Biochemist: This site on bacterial propanediol dehydratase mixes greasy leucine, isoleucine and valine side chains with charged loops. How does a small binder cover the hydrophobic parts while accommodating the polar groups beside them?

The target sequence is: MYVEQERPTVKIFFHEGPRSAALLRQIGFGLEEEGIPYEAVADSSEDEACGLAWNAARASQMEVGIGIDAGTVALHYAKLDRDRPLLKTAAASDSEEIRVIGTNAGRLVKKLPLKITESIVDKVVK

The starting minibinder, 65 residues long, is: QNVPQRMTKEEFLAYLRKGKKLYEEDLKNGNYDHADMPLTLLWSAYVQRYGEISKEDFEKILLSL

A model of the two together, with the target as the first chain:
């Protein structure tokens, strides 16, 4: 049986919306900075970024996924519980914070230490 | 921006200890895959402040706090 195999990429599953192009551009810059290939797919199978990210991580041979809904960007890893993504940030966040999601997706693939920002420190403390 | 380097030593130790509690809670509850989340975030902050250390060696430091 022949099966066409997808190349290993980080997957980004997103709801189309007014922020989509800008969000994908900044996330892409972060992933490109880390040298990690990625593929963005418009997807409506889940209502929220967390579920989209989880599905993206499970579809990724690199086991890393990003989900985008109208209000949230989530970074997920295939081995985590669906409802507990690695990172979340508001879709309205500064472009640098959005870019860091892409950077950290790439670093997660490479098993490198993540970039720690103030919002990430707050997540652990709270 | 290097938030971990800007924290005082006391603030950073408090941060590590709070994260250790989350890590130990996951381990206690059998959530071994999820325990990787606090461990990875704390390790990353430690490296950013103090320089490179393996995740395994960092875990030993964390558990000793």
């Amino acid at each position: 049986m022949y099966v066409e195999q997808e190349r290993p990429t980080v997957k980004i599953f997103f709801h189309e919306g007014p922020r989509s192009a800008a969000l994908l551009r900044q996330i892409g810059f972060g992933l490109e900075e880390e040298g990690i290939p990625y593929e963005a797919v418009a997807d409506s199978s889940e209502d929220e970024a967390c579920g989209l990210a989880w599905n993206a991580a499970r579809a990724s041979q690199m086991e890393v996924g990003i989900g985008i809904d109208a209000g949230t960007v989530a970074l997920h890893y295939a081995k985590l519980d669906r409802d507990r993504p690695l990172l979340k940030t508001a879709a309205a966040s500064d472009s640098e914070e959005i870019r860091v999601i892409g950077t950290n997706a790439g670093r997660l693939v490479k098993k490198l230490p993540l970039k720690i920002t103030e919002s990430i420190v707050d997540k652990v403390v709270k | 921006q290097n938030v971990p380097q800007r924290m005082t030593k006391e603030e950073f130790l408090a941060y590590l200890r709070k994260g250790k509690k989350l890590y130990e809670e996951d381990l206690k509850n059998g959530n071994y895959d999820h325990a990787d989340m606090p461990l990875t975030l704390l390790w990353s902050a430690y490296v950013q402040r103090y320089g490179e250390i393996s995740k395994e060696d960092f875990e030993k430091i964390l558990l000793s706090l």

Structural biologist: Every structure and outcome here is computed from a predicted interface, and none is measured. The binder approaches with an N-terminal loop and two helices. Each trial mutates the parent sequence, meaning the best binder so far.

Biochemist: What happens with tyrosine in place of Lys18 and serine in place of Asp26, both in helix 1?

Structural biologist: Computed binding goes down sharply. Lys18 touches the target's Val125, and tyrosine adds Val124 and Lys126, with a hydrogen bond to the latter's backbone. Serine, however, loses Asp26's salt bridge to the target's Arg84. That loss may outweigh the gains, though this trial cannot separate the mutations.

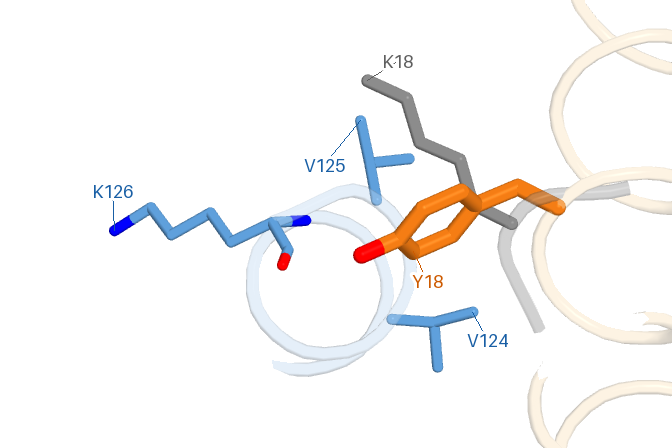
Tyrosine in place of Lys18 near target Val124, Val125 and Lys126, with the old side chain gray, the new one orange and target residues blue. In every panel, a dashed line is a polar contact in that particular model; the discussion ignores those that don't recur across predictions.

Biochemist: And isoleucine in place of Gln48, in helix 2?

Structural biologist: It underperforms in silico. Glutamine both rests against the target's Ile116 and hydrogen-bonds to its backbone. Isoleucine keeps the packing, but its side chain cannot make that bond.

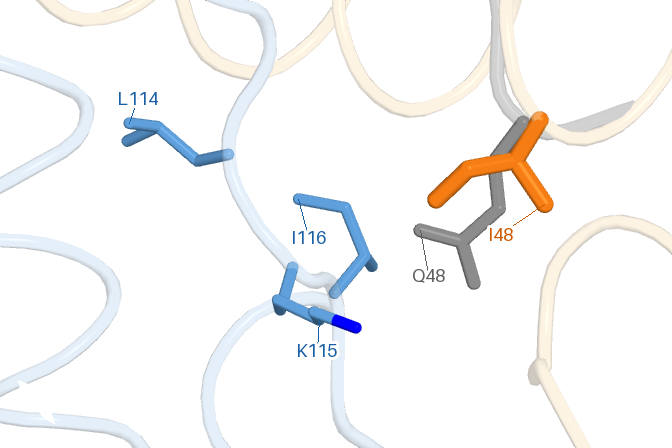
Isoleucine in place of Gln48, beside target Leu114, Lys115 and Ile116.

Biochemist: What about phenylalanine in place of Gln48?

Structural biologist: Computed binding goes down steeply. The ring also meets the target's Ile116 without the hydrogen bond, and contacts shift elsewhere. Extra hydrophobic surface seems a poor substitute for the amide.

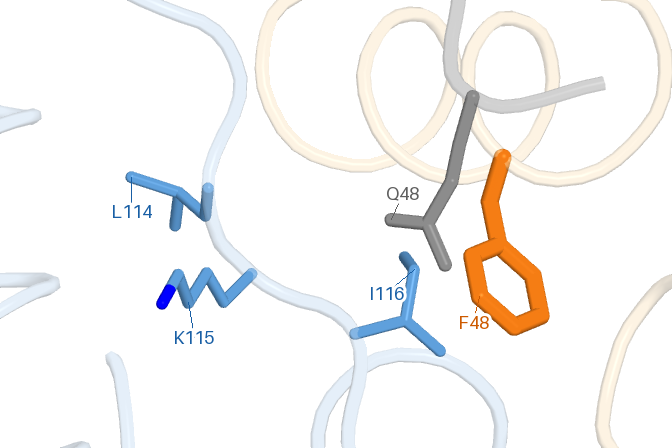
Phenylalanine in place of Gln48, beside target Leu114, Lys115 and Ile116.

Biochemist: Tryptophan in place of Lys18, with aspartate in place of Ser44?

Structural biologist: The pair badly underperforms in silico, and the binder has no reliable placement. In the parent sequence, Lys18 meets the target's Val125, while Ser44, on helix 2, nestles against target Pro113, Leu114 and Ile116 and hydrogen-bonds to the Leu114 backbone. Burying a charge there could be costly, but tryptophan may contribute too.

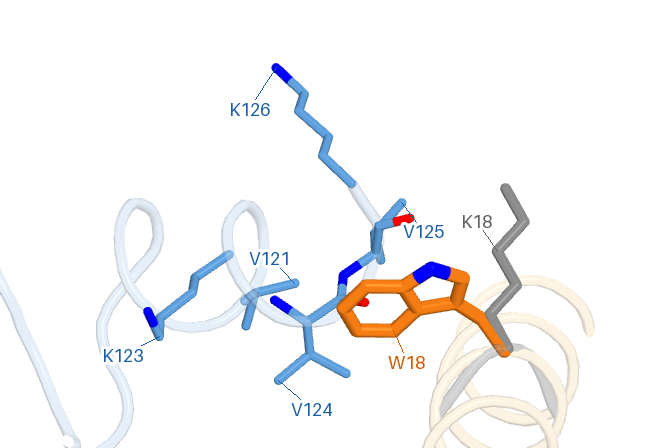
Tryptophan in place of Lys18, laid onto the parent's pose near target Val121, Val124 and Val125.

Biochemist: What does tryptophan in place of Ser44 do alone?

Structural biologist: It sends computed binding far down. The predicted arrangement is too uncertain to read new contacts from, but an indole probably cannot fit where serine meets the target loop.

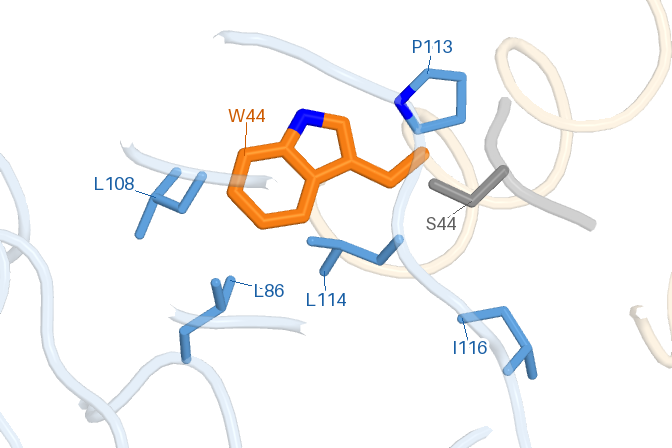
Tryptophan in place of Ser44, with target Leu86, Leu108, Pro113, Leu114 and Ile116.

Biochemist: How does glutamate in place of Val47 fare?

Structural biologist: It underperforms in silico. Either side chain reaches from helix 2 to the target's Pro113, so the contacts alone don't explain it. Proline's nonpolar ring may prefer an uncharged neighbor.

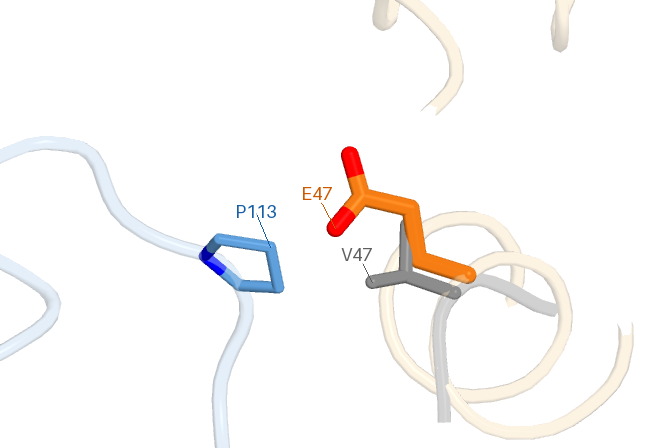
Glutamate in place of Val47, next to target Pro113.

Biochemist: And glutamate in place of Tyr15, in helix 1?

Structural biologist: Computed binding goes down. Tyrosine lies across Val121, Val124 and Val125 on a target helix, whereas glutamate finds no lasting partner. A carboxylate is presumably ill suited to that greasy patch. The binder's Asp26 also loses its salt bridge.

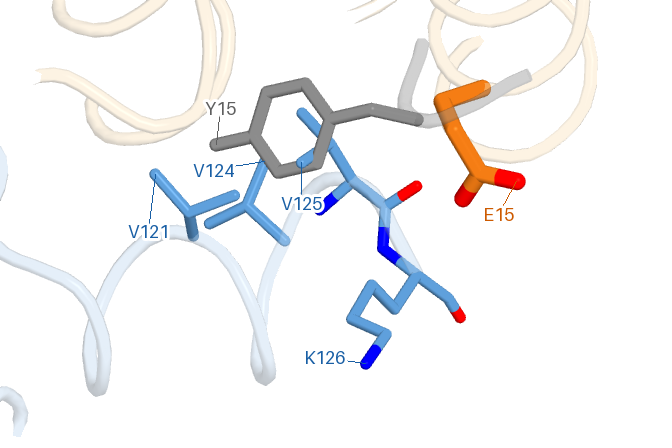
Glutamate in place of Tyr15, near target Val121, Val124, Val125 and Lys126.

Biochemist: Isoleucine in place of Leu22, together with lysine in place of Ser44?

Structural biologist: This underperforms in silico by a wide margin, and no dependable complex emerges. Leu22, in helix 1, has no consistent target contact to lose, so suspicion falls on the long, charged lysine in serine's snug position, without proof.

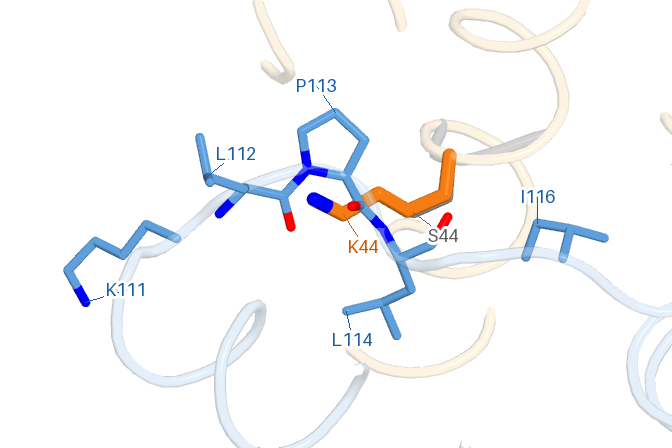
Lysine in place of Ser44, laid onto the parent's pose near target Pro113, Leu114 and Ile116.

Biochemist: What about valine in place of Ser44?

Structural biologist: Again computed binding goes down sharply, leaving the binder's position unresolved. Valine is only modestly larger, but it is branched and lacks the hydroxyl. Crowding, the missing hydrogen bond or both could be responsible.

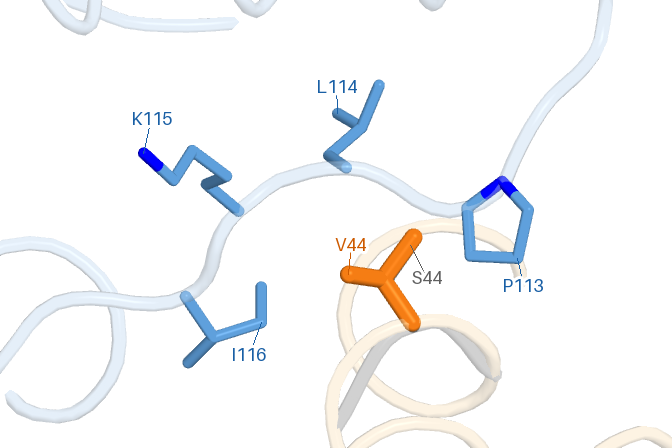
Valine in place of Ser44, laid onto the parent's pose near target Pro113 through Ile116.

Biochemist: Alanine in place of Leu22?

Structural biologist: Computed binding is essentially unchanged. Neither residue steadily touches the target, which may explain the tolerance. The starting design remains the parent sequence.

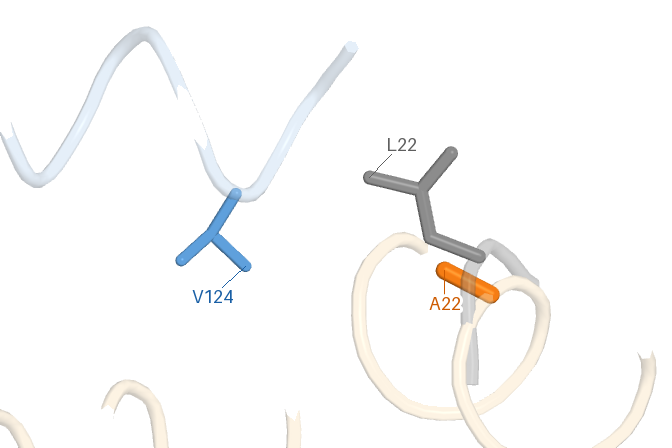
Alanine in place of Leu22, near target Val124.

Biochemist: What comes of glutamate in place of Asp26?

Structural biologist: It outperforms the parent sequence in silico and is carried forward. Both acids form a salt bridge with the target's Arg84, so no new partner accounts for the gain. The extra methylene may let the charges meet with better geometry.

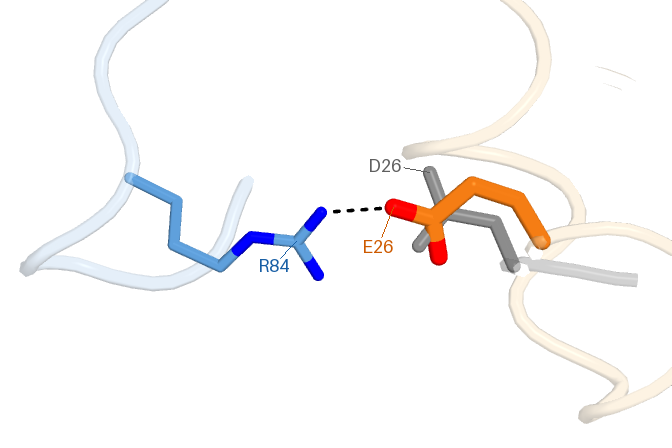
Glutamate in place of Asp26, with target Arg84.

Biochemist: And phenylalanine in place of Pro4, in the N-terminal loop?

Structural biologist: Computed binding goes up. Proline touches the target's Ile116, while phenylalanine spans Ile116 and Val121, probably burying more hydrophobic surface. Elsewhere, the binder's Tyr15 gains a hydrogen bond to the Val121 backbone, and its Leu22 reaches target Val125. Phe4 joins Glu26 in the parent sequence.

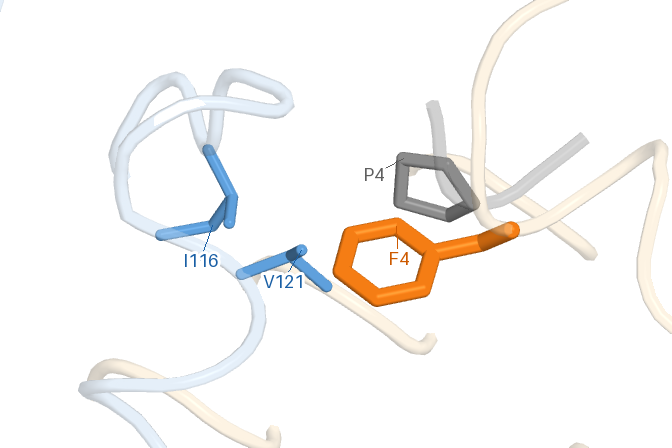
Phenylalanine in place of Pro4, with target Ile116 and Val121.

Biochemist: Phenylalanine in place of Tyr15, plus alanine in place of Val47?

Structural biologist: Together they greatly underperform in silico. Without its hydroxyl, residue 15 loses the hydrogen bond to target Val121, and of the valines it touches only Val125. Alanine still meets target Pro113. The contacts point toward the tyrosine change, although trimming Val47 may also matter.

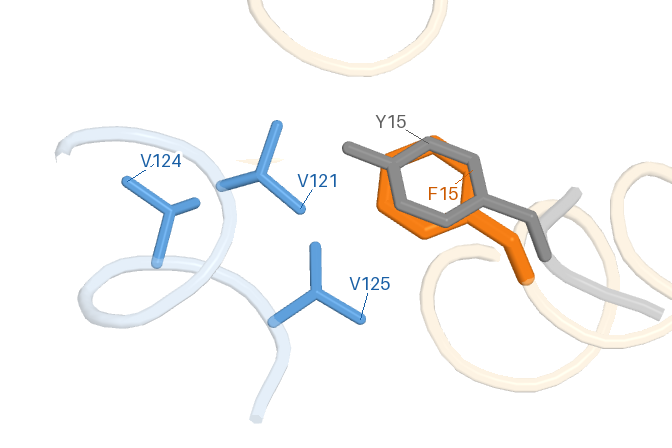
Phenylalanine in place of Tyr15, near target Val121, Val124 and Val125.

Biochemist: How about leucine in place of Glu24 and valine in place of Pro38?

Structural biologist: Computed binding goes up, and both mutations enter the parent sequence. Neither position holds a target contact before or after, yet the binder's Met37 now reaches target Leu108, and its Leu41 reaches target Leu86. The effect looks indirect. Removing proline might let helix 2 settle more closely, but Leu24 in helix 1 could also be responsible.

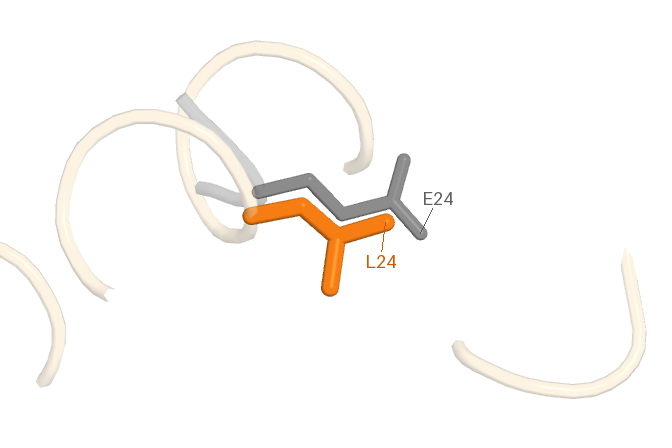
Leucine in place of Glu24, with no target residue close enough to draw.

Biochemist: Isoleucine in place of Met37, with alanine in place of Ser44?

Structural biologist: Computed binding goes down a long way. Methionine extends from helix 2 to target Leu80, Leu86 and Leu108, while the shorter, branched isoleucine keeps only Leu86. Alanine preserves serine's packing but loses the hydrogen bond to target Leu114. Either loss could be costly.

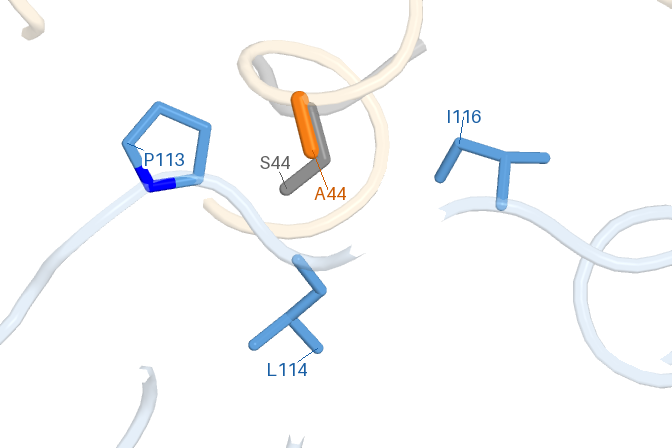
Alanine in place of Ser44, beside target Pro113, Leu114 and Ile116.

Biochemist: What does leucine in place of Glu26 do?

Structural biologist: It underperforms severely in silico. The salt bridge to the target's Arg84 disappears, and leucine makes no stable contact instead. As a lone mutation, it supports the inference that this position needs a negative charge.

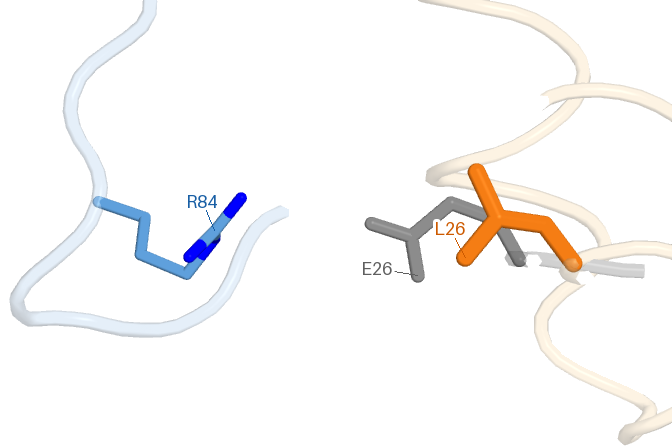
Leucine in place of Glu26, with target Arg84.

Biochemist: Tyrosine in place of Asp33 and glutamate in place of Gln48?

Structural biologist: Computed binding goes down. Residue 33, in helix 2, leans on the target's Lys79 either way. Glutamate stays against target Ile116 but loses the backbone hydrogen bond, perhaps because it lacks glutamine's donor group. The binder's loop also lets go of target Glu118, and its Tyr15 loses its hydrogen bond, so the cause remains uncertain.

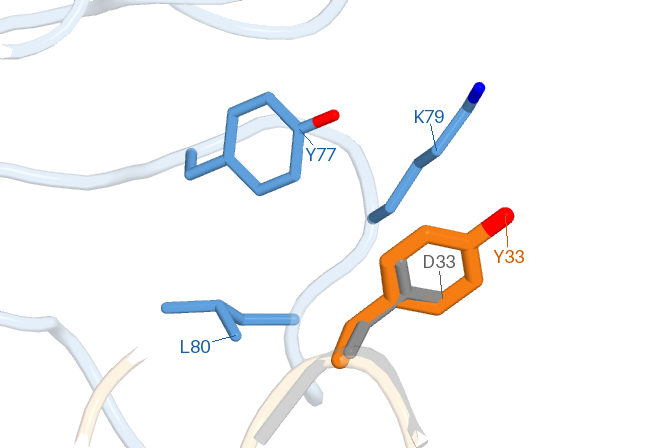
Tyrosine in place of Asp33, near target Tyr77, Lys79 and Leu80.

Biochemist: And glutamine in place of Asp33?

Structural biologist: Computed binding holds about level, and the parent sequence keeps aspartate. Glutamine touches the target's Lys79 as well, suggesting that the negative charge here is dispensable.

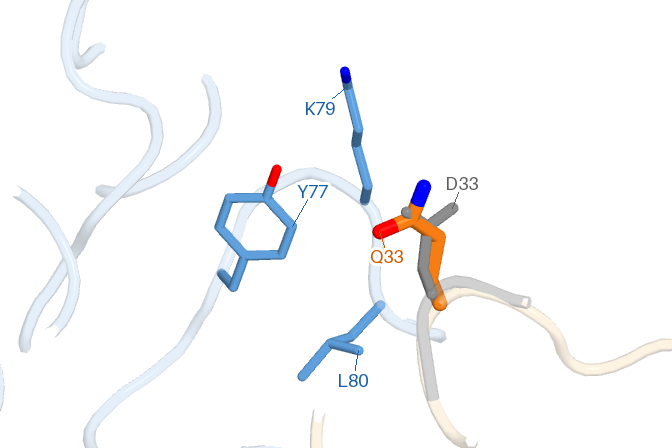
Glutamine in place of Asp33, near target Tyr77, Lys79 and Leu80.

Biochemist: Which design comes out best overall?

Structural biologist: The one carrying Phe4, Leu24, Glu26 and Val38. It far outperforms the starting design in silico, and its interface is predicted with confidence.

Its sequence is: QNVFQRMTKEEFLAYLRKGKKLYLEELKNGNYDHADMVLTLLWSAYVQRYGEISKEDFEKILLSL

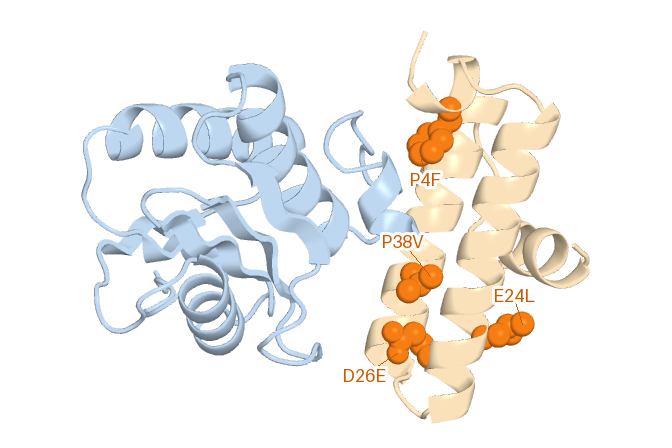
The final complex, with the target pale blue, the binder pale orange and side chains that differ from the start as orange spheres.

Biochemist: So what does this target want from a binder?

Structural biologist: The predictions favor hydrophobic cover combined with well-placed polar groups. For the target's Ile116 and helical valines, they favor aromatic rings at binder positions 4 and 15, with tyrosine at 15 also able to bond to the backbone. Along helix 2, flexible Met37 meets the target's leucine cluster and nonpolar Val47 meets Pro113. The binder's His34, Thr40, Leu41 and Trp43 line the interface too, though no trial varies them.

Among polar groups, the predictions favor a small serine at 44 and a glutamine at 48, bonded to the target backbone at Leu114 and Ile116, and an acid at 26 facing the target's Arg84, preferably glutamate. Leu24 and Val38 help as a pair, apparently indirectly, while positions 22 and 33 show some tolerance. The changes to avoid, by these predictions, are added bulk at 44, loss of the amide at 48, an uncharged residue at 26, and glutamate at 15 or 47, where the binder faces nonpolar surface.